A glutamate on a helix, close to a histidine, a phenylalanine and a leucine, marks the site examined on the DUF6894 domain-containing protein of Bradyrhizobium erythrophlei.

Target sequence: MQKFFFDMKDGVPLRDSVGLEFKTNADAIAHCKVLAQHFRDESLRDDQDLEISVVNALGREIHRQFVHRE

Starting antibody Fv: VH: EVQLVESGAEVKKPGASVKVSCKASGYDGFDFFLHWVRQAPGQRLEWMGWIFWFIGAAKYSQKFQDRVTITRDTSASTAYMELSSLRSEDTAIYYCARRRPGSSSSGRTPPHSTFYYWGQGTLVTVSS VL: QSALTQPASVSGSPGQSITISCTGTSSDVGGRSSVSWFQQHPGKAPKLMLYDVSKRPSGVSSRFSGSKSGNTASLTISGLQAEDEADYYCSSYFKSMTKVFGGGTKLTVL

Backbone model:
Amino acid sequence: MQKFFFDMKDGVPLRDSVGLEFKTNADAIAHCKVLAQHFRDESLRDDQDLEISVVNALGREIHRQFVHRE
Amino acid sequence: EVQLVESGAEVKKPGASVKVSCKASGYDGFDFFLHWVRQAPGQRLEWMGWIFWFIGAAKYSQKFQDRVTITRDTSASTAYMELSSLRSEDTAIYYCARRRPGSSSSGRTPPHSTFYYWGQGTLVTVSS
Amino acid sequence: QSALTQPASVSGSPGQSITISCTGTSSDVGGRSSVSWFQQHPGKAPKLMLYDVSKRPSGVSSRFSGSKSGNTASLTISGLQAEDEADYYCSSYFKSMTKVFGGGTKLTVL
Repeated sequence: MQKFFFDMKDGVPLRDSVGLEFKTNADAIAHCKVLAQHFRDESLRDDQDLEISVVNALGREIHRQFVHRE
Repeated sequence: EVQLVESGAEVKKPGASVKVSCKASGYDGFDFFLHWVRQAPGQRLEWMGWIFWFIGAAKYSQKFQDRVTITRDTSASTAYMELSSLRSEDTAIYYCARRRPGSSSSGRTPPHSTFYYWGQGTLVTVSS
Repeated sequence: QSALTQPASVSGSPGQSITISCTGTSSDVGGRSSVSWFQQHPGKAPKLMLYDVSKRPSGVSSRFSGSKSGNTASLTISGLQAEDEADYYCSSYFKSMTKVFGGGTKLTVL
């Protein structure tokens, strides 16, 4: 199990201070897509610049995506 | 069915802080936003902020960002809103609210209904 | 924090239709599809009447309808009834992942 952090950004970053454990990077990236959907469901999808970053325990960003896209 | 139960009424002096709790029941998911909204007597609803339960990230309205902190305790299924440096104009009913359940992490996305469930409200009175 | 603009009061007789407006800017109501409406009776928590401009949650009468044009969203109540007398609030997504409410409208049924 590895710990990953899901930071959000729309100008000013919101850092994930808790993190979640997943077996693989692929599992963490799949979860990022689920989080993006939750943000769209809360009507945050109107923010074209909103992004989520997946960051590993070493501080490396392994994935980034827009909430509106994919 | 989801229920949001808030802590009891509080009386505070100016300059103090208050911490209101909101316990969520009837839903085991962790993929939701919990919002705090207040209403002074005879006044409009004011959005204060939200916390995204899953990661604990919070966002605040510009008006309150210097004085409000929203947190949660996942093991207790409870969110907290703390407002510091209280003034008489902070006398209000404080509500927690959230959308209808339905897990985006495990299935179909429910319709957008951000403020569907509301707590019963917590009266905070700030008297000099 | 800016409030969305609503008329302070609106009145109507039983059976009439009334409309409550909610005016913002291109960065909130005008640019957003996530406008909601709430009914609040005295001493009660707000109740969600419409979301996403025009969608009704289950249990909300089809007498309540919504629309949006430009920077203005509208709540229309047809077949006005005495129990519709309440305060009505709109809300919208606001910049940087925040929300905003309108100033509220007191509906009086004469």

Every structure and binding outcome here is predicted, and none is measured. Binder residues carry HC (heavy chain) or LC (light chain) and are numbered sequentially along each chain.

## Mutant 1

HC p.Phe33Lys is predicted to render the binder less potent. Neither this mutant nor the starting design docks reliably, so contacts cannot explain the cost of putting a charge in CDR-H1. The starting design remains the template, meaning the best design so far.

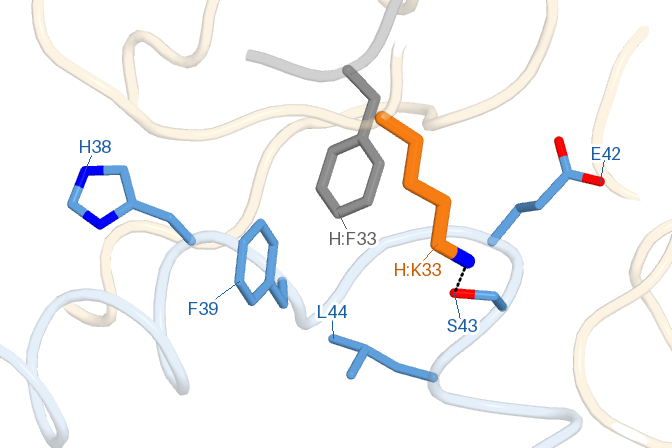
HC p.Phe33Lys (old side chain gray, new orange) with target His38, Phe39, Glu42 and Leu44 (blue). The close-ups each come from a single predicted structure, whose polar contacts are dashed; the text goes by what most predictions agree on, which may be fewer bonds.

## Mutant 2

HC p.Asp31Thr + HC p.Ser104Val yields a binder computed to be equivalent to the template. Removing a CDR-H1 charge and a CDR-H3 hydroxyl leaves the pose unresolved, and neither mutation is kept.

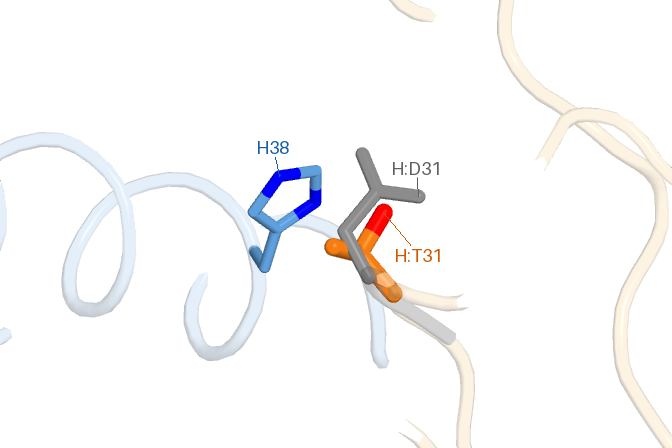
HC p.Asp31Thr with target His38.

## Mutant 3

Modelling HC p.Phe33Met suggests unchanged binding. Methionine, unlike lysine, preserves nonpolar character, which may be why it is tolerated, although the pose remains uncertain. The template stands.

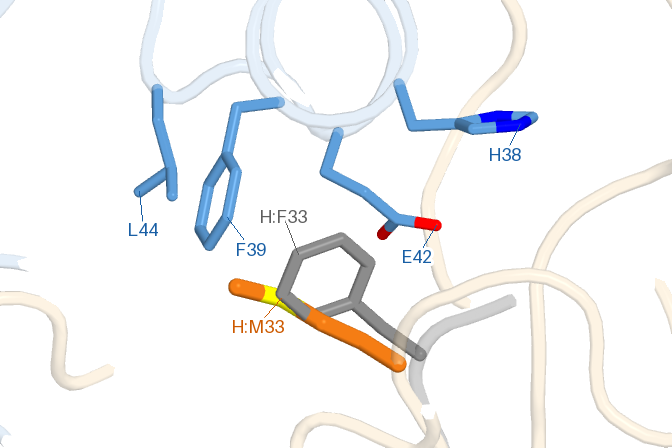
HC p.Phe33Met with target His38, Phe39, Glu42 and Leu44.

## Mutant 4

HC p.Ser113Gly is predicted to make the binder more potent. A well-defined pose emerges, yet this CDR-H3 glycine makes no persistent target contact. Its backbone freedom may let the loop adopt a shape that suits the site. The mutant becomes the template.

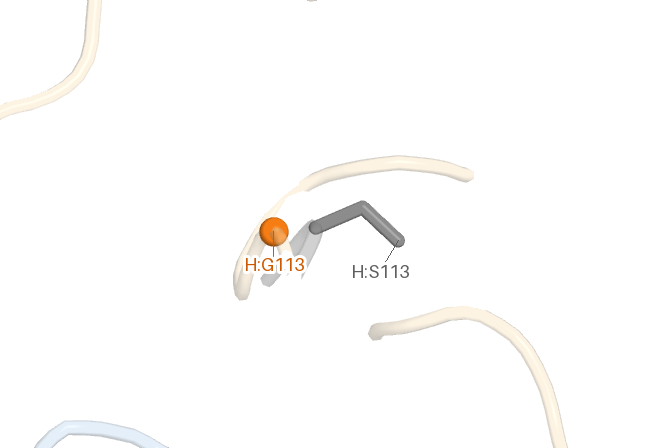
HC p.Ser113Gly, with no target residue near enough to draw.

## Mutant 5

HC p.Arg99Lys + LC p.Met97Tyr yields a looser predicted binder. In the template, HC Arg99 of CDR-H3 hydrogen-bonds to target His38, lies against Asp41 and forms a salt bridge with Glu42. LC Met97 of CDR-L3 rests on target Leu44 and Leu50.

The mutant has no reliable pose and is dropped. Lysine's shorter reach or tyrosine's rigid bulk could be responsible, but their effects cannot be separated.

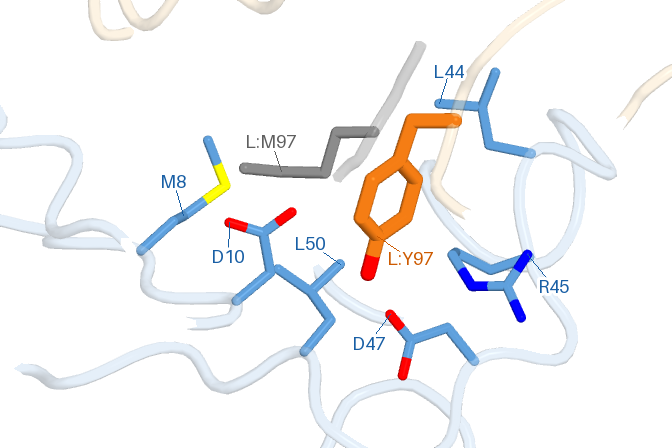
LC p.Met97Tyr with target Met8, Leu44, Asp47 and Leu50.

## Mutant 6

Modelling HC p.Arg99Glu suggests much poorer binding. An acid replaces the arginine that engages target His38, Asp41 and Glu42, and the pose becomes undefined. Loss of the salt bridge and repulsion from the two target carboxylates are likely causes. The arginine stays.

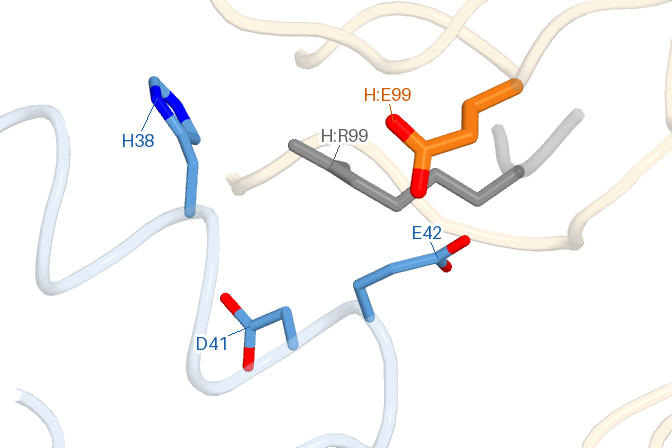
HC p.Arg99Glu with target His38, Asp41 and Glu42.

## Mutant 7

HC p.Pro111His leaves predicted potency about the same. The CDR-H3 proline sits against target Asp41, whereas histidine finds no lasting partner, and HC Ser104 loses its hydrogen bond to that aspartate. These contacts appear dispensable. The template is unchanged.

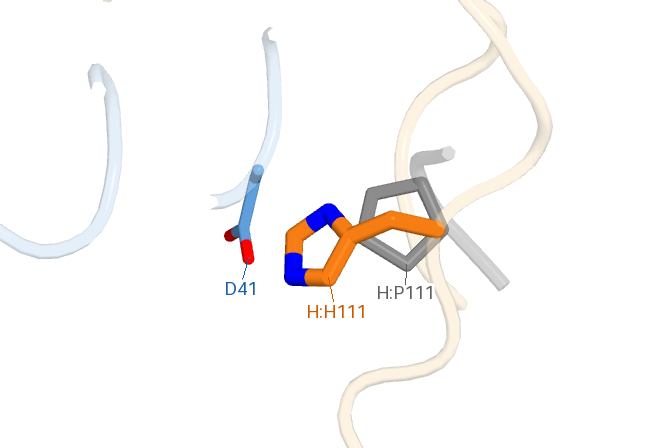
HC p.Pro111His with target Asp41.

## Mutant 8

HC p.Asp31Glu + LC p.Ser96Gly yields a binder expected to be tighter. HC Asp31 contacts and hydrogen-bonds to target His38, which the glutamate only grazes. In CDR-L3, LC Ser96 brushes target Asp10 and Asp47, and glycine retains only the first contact.

Elsewhere, LC Arg32 trades a hydrogen bond to the target Asp46 backbone for a salt bridge with Asp47. LC Asp52 gains a hydrogen bond to target Ser43 as LC Ser34 loses its packing there, and HC Thr114 replaces HC Arg99 in packing against target Glu42. The gain may stem from this rearrangement, but neither mutation can be credited alone. Both enter the template.

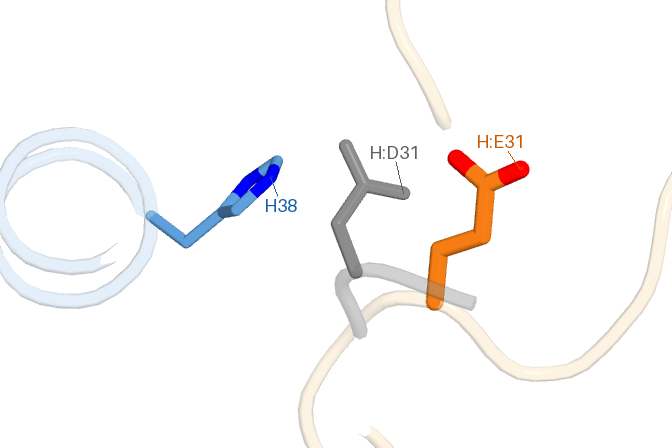
HC p.Asp31Glu with target His38.

## Mutant 9

Modelling HC p.Phe33Tyr points to far poorer binding. Phenylalanine nestles among target Phe39, Glu42 and Leu44, and one added hydroxyl leaves no dependable pose. Together with the earlier lysine and methionine results, this suggests a snug site that disfavors polar groups. Phenylalanine is retained.

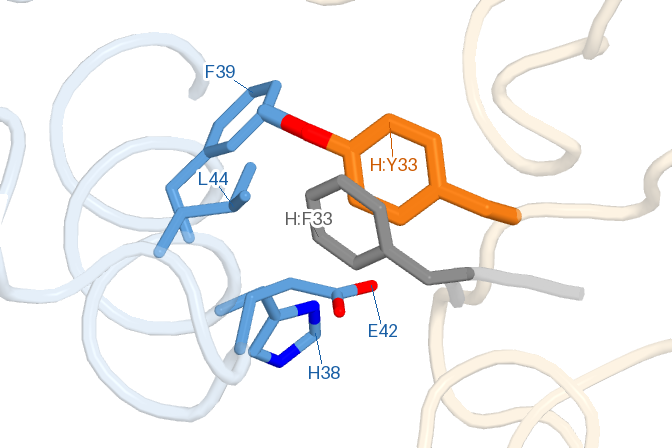
HC p.Phe33Tyr with target His38, Phe39, Glu42 and Leu44.

## Mutant 10

HC p.Pro111Ser is predicted to render the binder neither more nor less potent. Like histidine, serine gives up the contact with target Asp41, again implying that it contributes little. The mutation is not adopted.

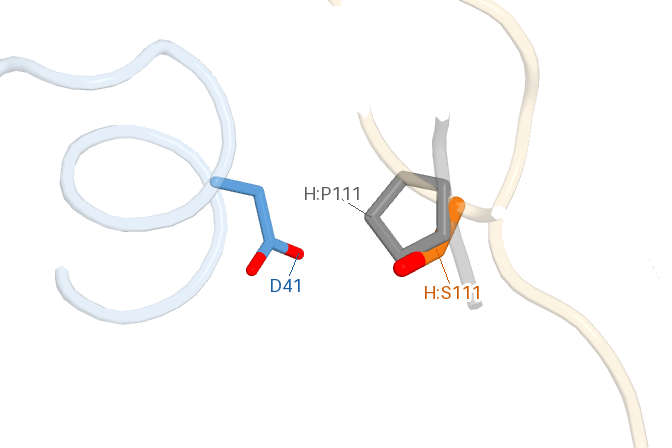
HC p.Pro111Ser with target Asp41.

## Mutant 11

HC p.Phe32Asn yields a binder modelled as comparable to the template. This CDR-H1 phenylalanine has no consistent target contact, and asparagine only skims target His38. The position seems peripheral, and the template stands.

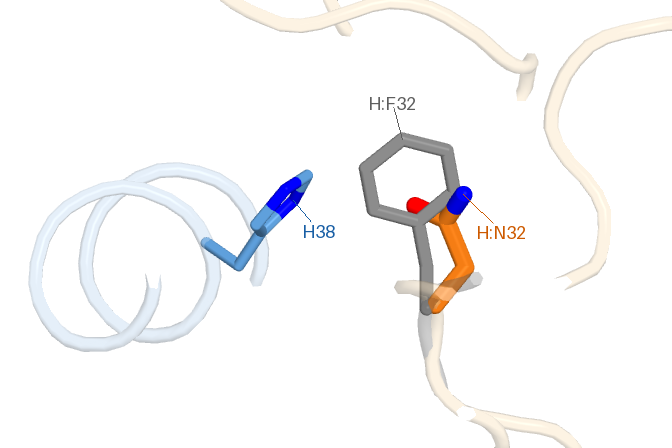
HC p.Phe32Asn with target His38.

## Mutant 12

Computation on LC p.Ser33His suggests poorer binding. The CDR-L1 serine makes a backbone hydrogen bond with target Asp46, while histidine holds no stable contact. Also lost are the salt bridge from LC Arg32 to target Asp47 and hydrogen bonds from LC Asp52 to target Ser43 and LC Tyr93 to target Glu42. The larger ring probably unsettles this polar network, and serine stays.

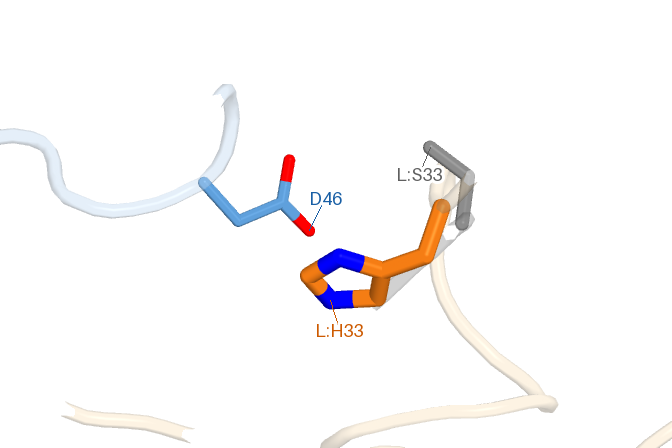
LC p.Ser33His with target Asp46.

## Mutant 13

HC p.Phe54Tyr leaves expected potency essentially unchanged. The CDR-H2 phenylalanine just reaches target Leu35, whereas tyrosine lies against Phe6, Asp16 and Leu20 and hydrogen-bonds to Asp16. Among other shifts, LC Asp52 gains a salt bridge with target Arg45. The cost of stripping water from polar groups may offset the added contacts. The mutation is not kept.

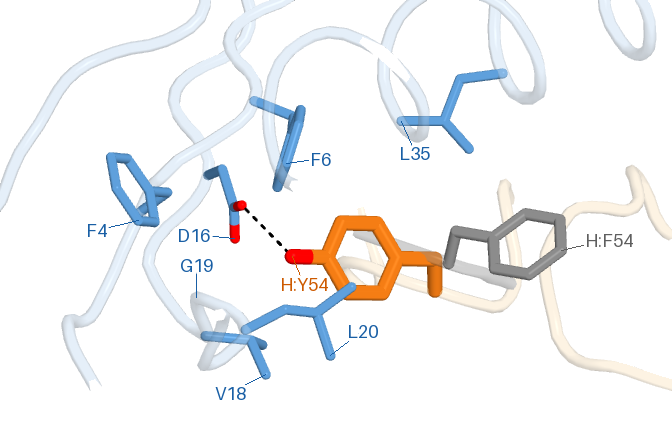
HC p.Phe54Tyr with target Phe6, Asp16, Leu20 and Leu35.

## Mutant 14

HC p.Phe54Leu yields a tighter predicted binder. The marginal contact with target Leu35 gives way to packing against Leu20, His31 and Leu35. A branched aliphatic side chain plausibly fits this largely nonpolar patch better than either aromatic ring.

Meanwhile, HC Arg99 regains packing against target Glu42 at the expense of HC Thr114, and HC Ser104 adds a backbone hydrogen bond with target Asp41. The mutant becomes the template.

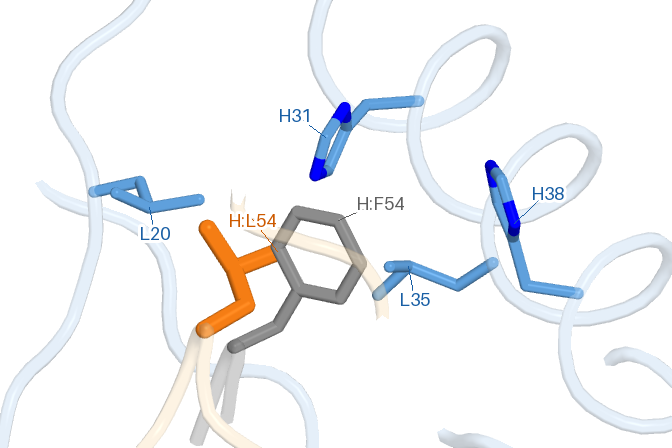
HC p.Phe54Leu with target Leu20, His31 and Leu35.

## Mutant 15

Modelling HC p.Ile55Leu suggests better binding. This CDR-H2 side chain keeps its contact with target Asp16 and shifts from Met8 to Leu20, while HC Trp50 gains target Leu14. HC Leu54 loses target His31, and LC Arg32 loses its salt bridge with target Asp47. Because the two side chains are isomers, shape is the likely advantage. The mutation is carried forward.

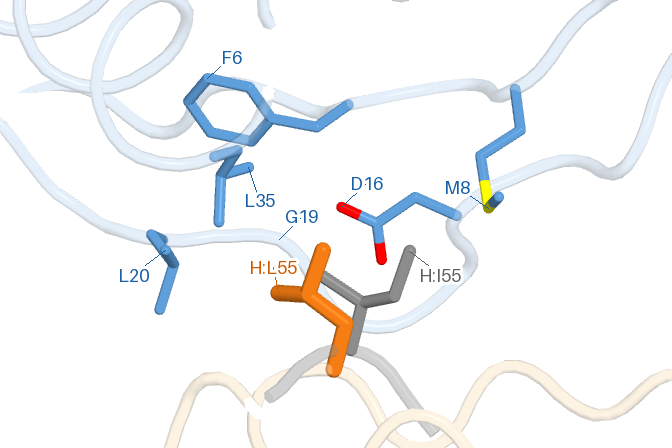
HC p.Ile55Leu with target Met8, Asp16 and Leu20.

## Mutant 16

LC p.Met97Val is predicted to render the binder far less potent. Methionine spans target Leu44 and Leu50, but valine scarcely reaches Leu44, and the binder docks differently. The short, branched side chain presumably cannot fill this hydrophobic site. Methionine is retained.

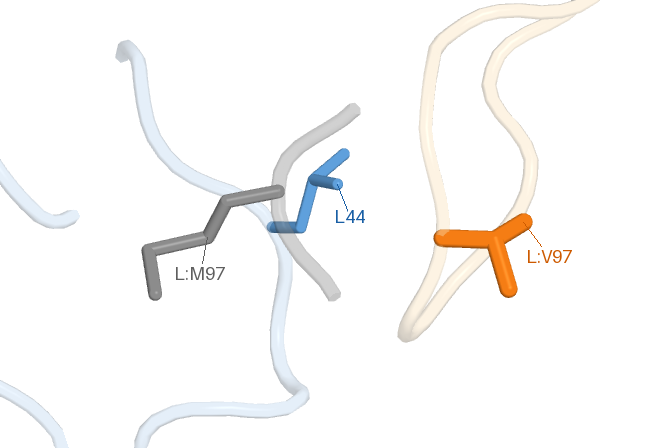
LC p.Met97Val with target Leu44, the old binder superposed on the new pose.

## Mutant 17

HC p.His112Arg yields a binder computed to match the template. The CDR-H3 histidine has no sustained contact, whereas arginine lies against target Asp41 and Arg45, and LC Lys99 gains a hydrogen bond to target Ser43. Repulsion from target Arg45 may cancel these gains. The mutation is not adopted.

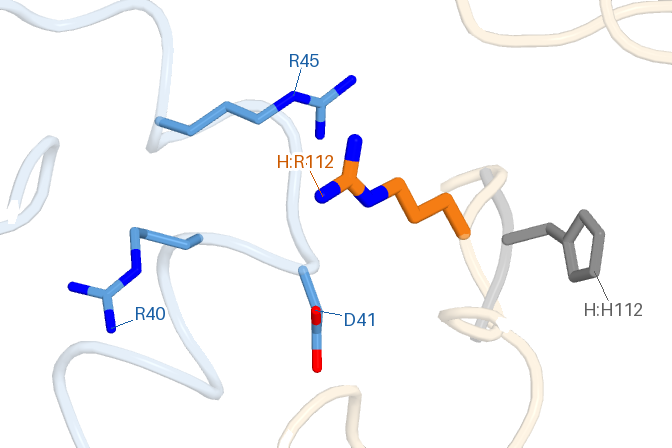
HC p.His112Arg with target Arg40, Asp41 and Arg45.

## Final design

The best design is mutant 15, which carries HC p.Asp31Glu + HC p.Phe54Leu + HC p.Ile55Leu + HC p.Ser113Gly + LC p.Ser96Gly. It is predicted to bind far better than the starting design, with a confidently modelled interface.

Final sequence: VH: EVQLVESGAEVKKPGASVKVSCKASGYDGFEFFLHWVRQAPGQRLEWMGWIFWLLGAAKYSQKFQDRVTITRDTSASTAYMELSSLRSEDTAIYYCARRRPGSSSSGRTPPHGTFYYWGQGTLVTVSS VL: QSALTQPASVSGSPGQSITISCTGTSSDVGGRSSVSWFQQHPGKAPKLMLYDVSKRPSGVSSRFSGSKSGNTASLTISGLQAEDEADYYCSSYFKGMTKVFGGGTKLTVL

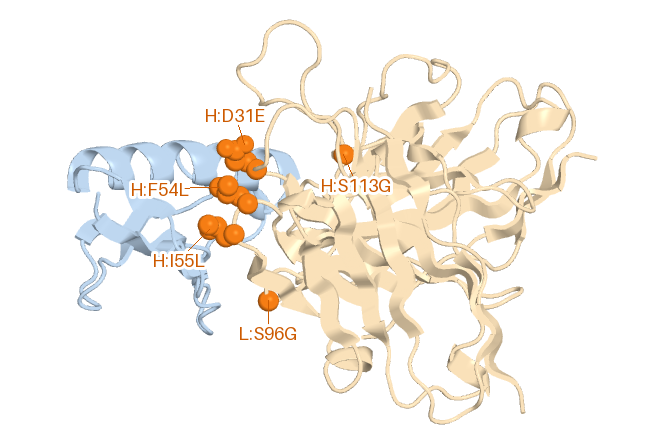
The final complex, with the target pale blue, the binder pale orange and mutated side chains as orange spheres.

## What the target favors

The predictions favor arginine at HC 99, paired with target Glu42 and His38, supported by well-fitted nonpolar side chains. These are phenylalanine at HC 33 against target Phe39 and Leu44, a long, flexible methionine at LC 97 across target Leu44 and Leu50, and leucines at HC 54 and 55 against target Leu20. HC Trp50 and HC Phe52 extend this surface, although neither is varied.

The models also favor a small serine at LC 33 beside target Asp46, and glycine at HC 113, probably for loop shape. HC Glu31 and LC Gly96 are supported only as a pair, and the substitutions tried at HC 32, 111 and 112 make little difference.

The predictions argue most strongly against glutamate at HC 99, tyrosine at HC 33 and valine at LC 97, and also against lysine at HC 33 and histidine at LC 33.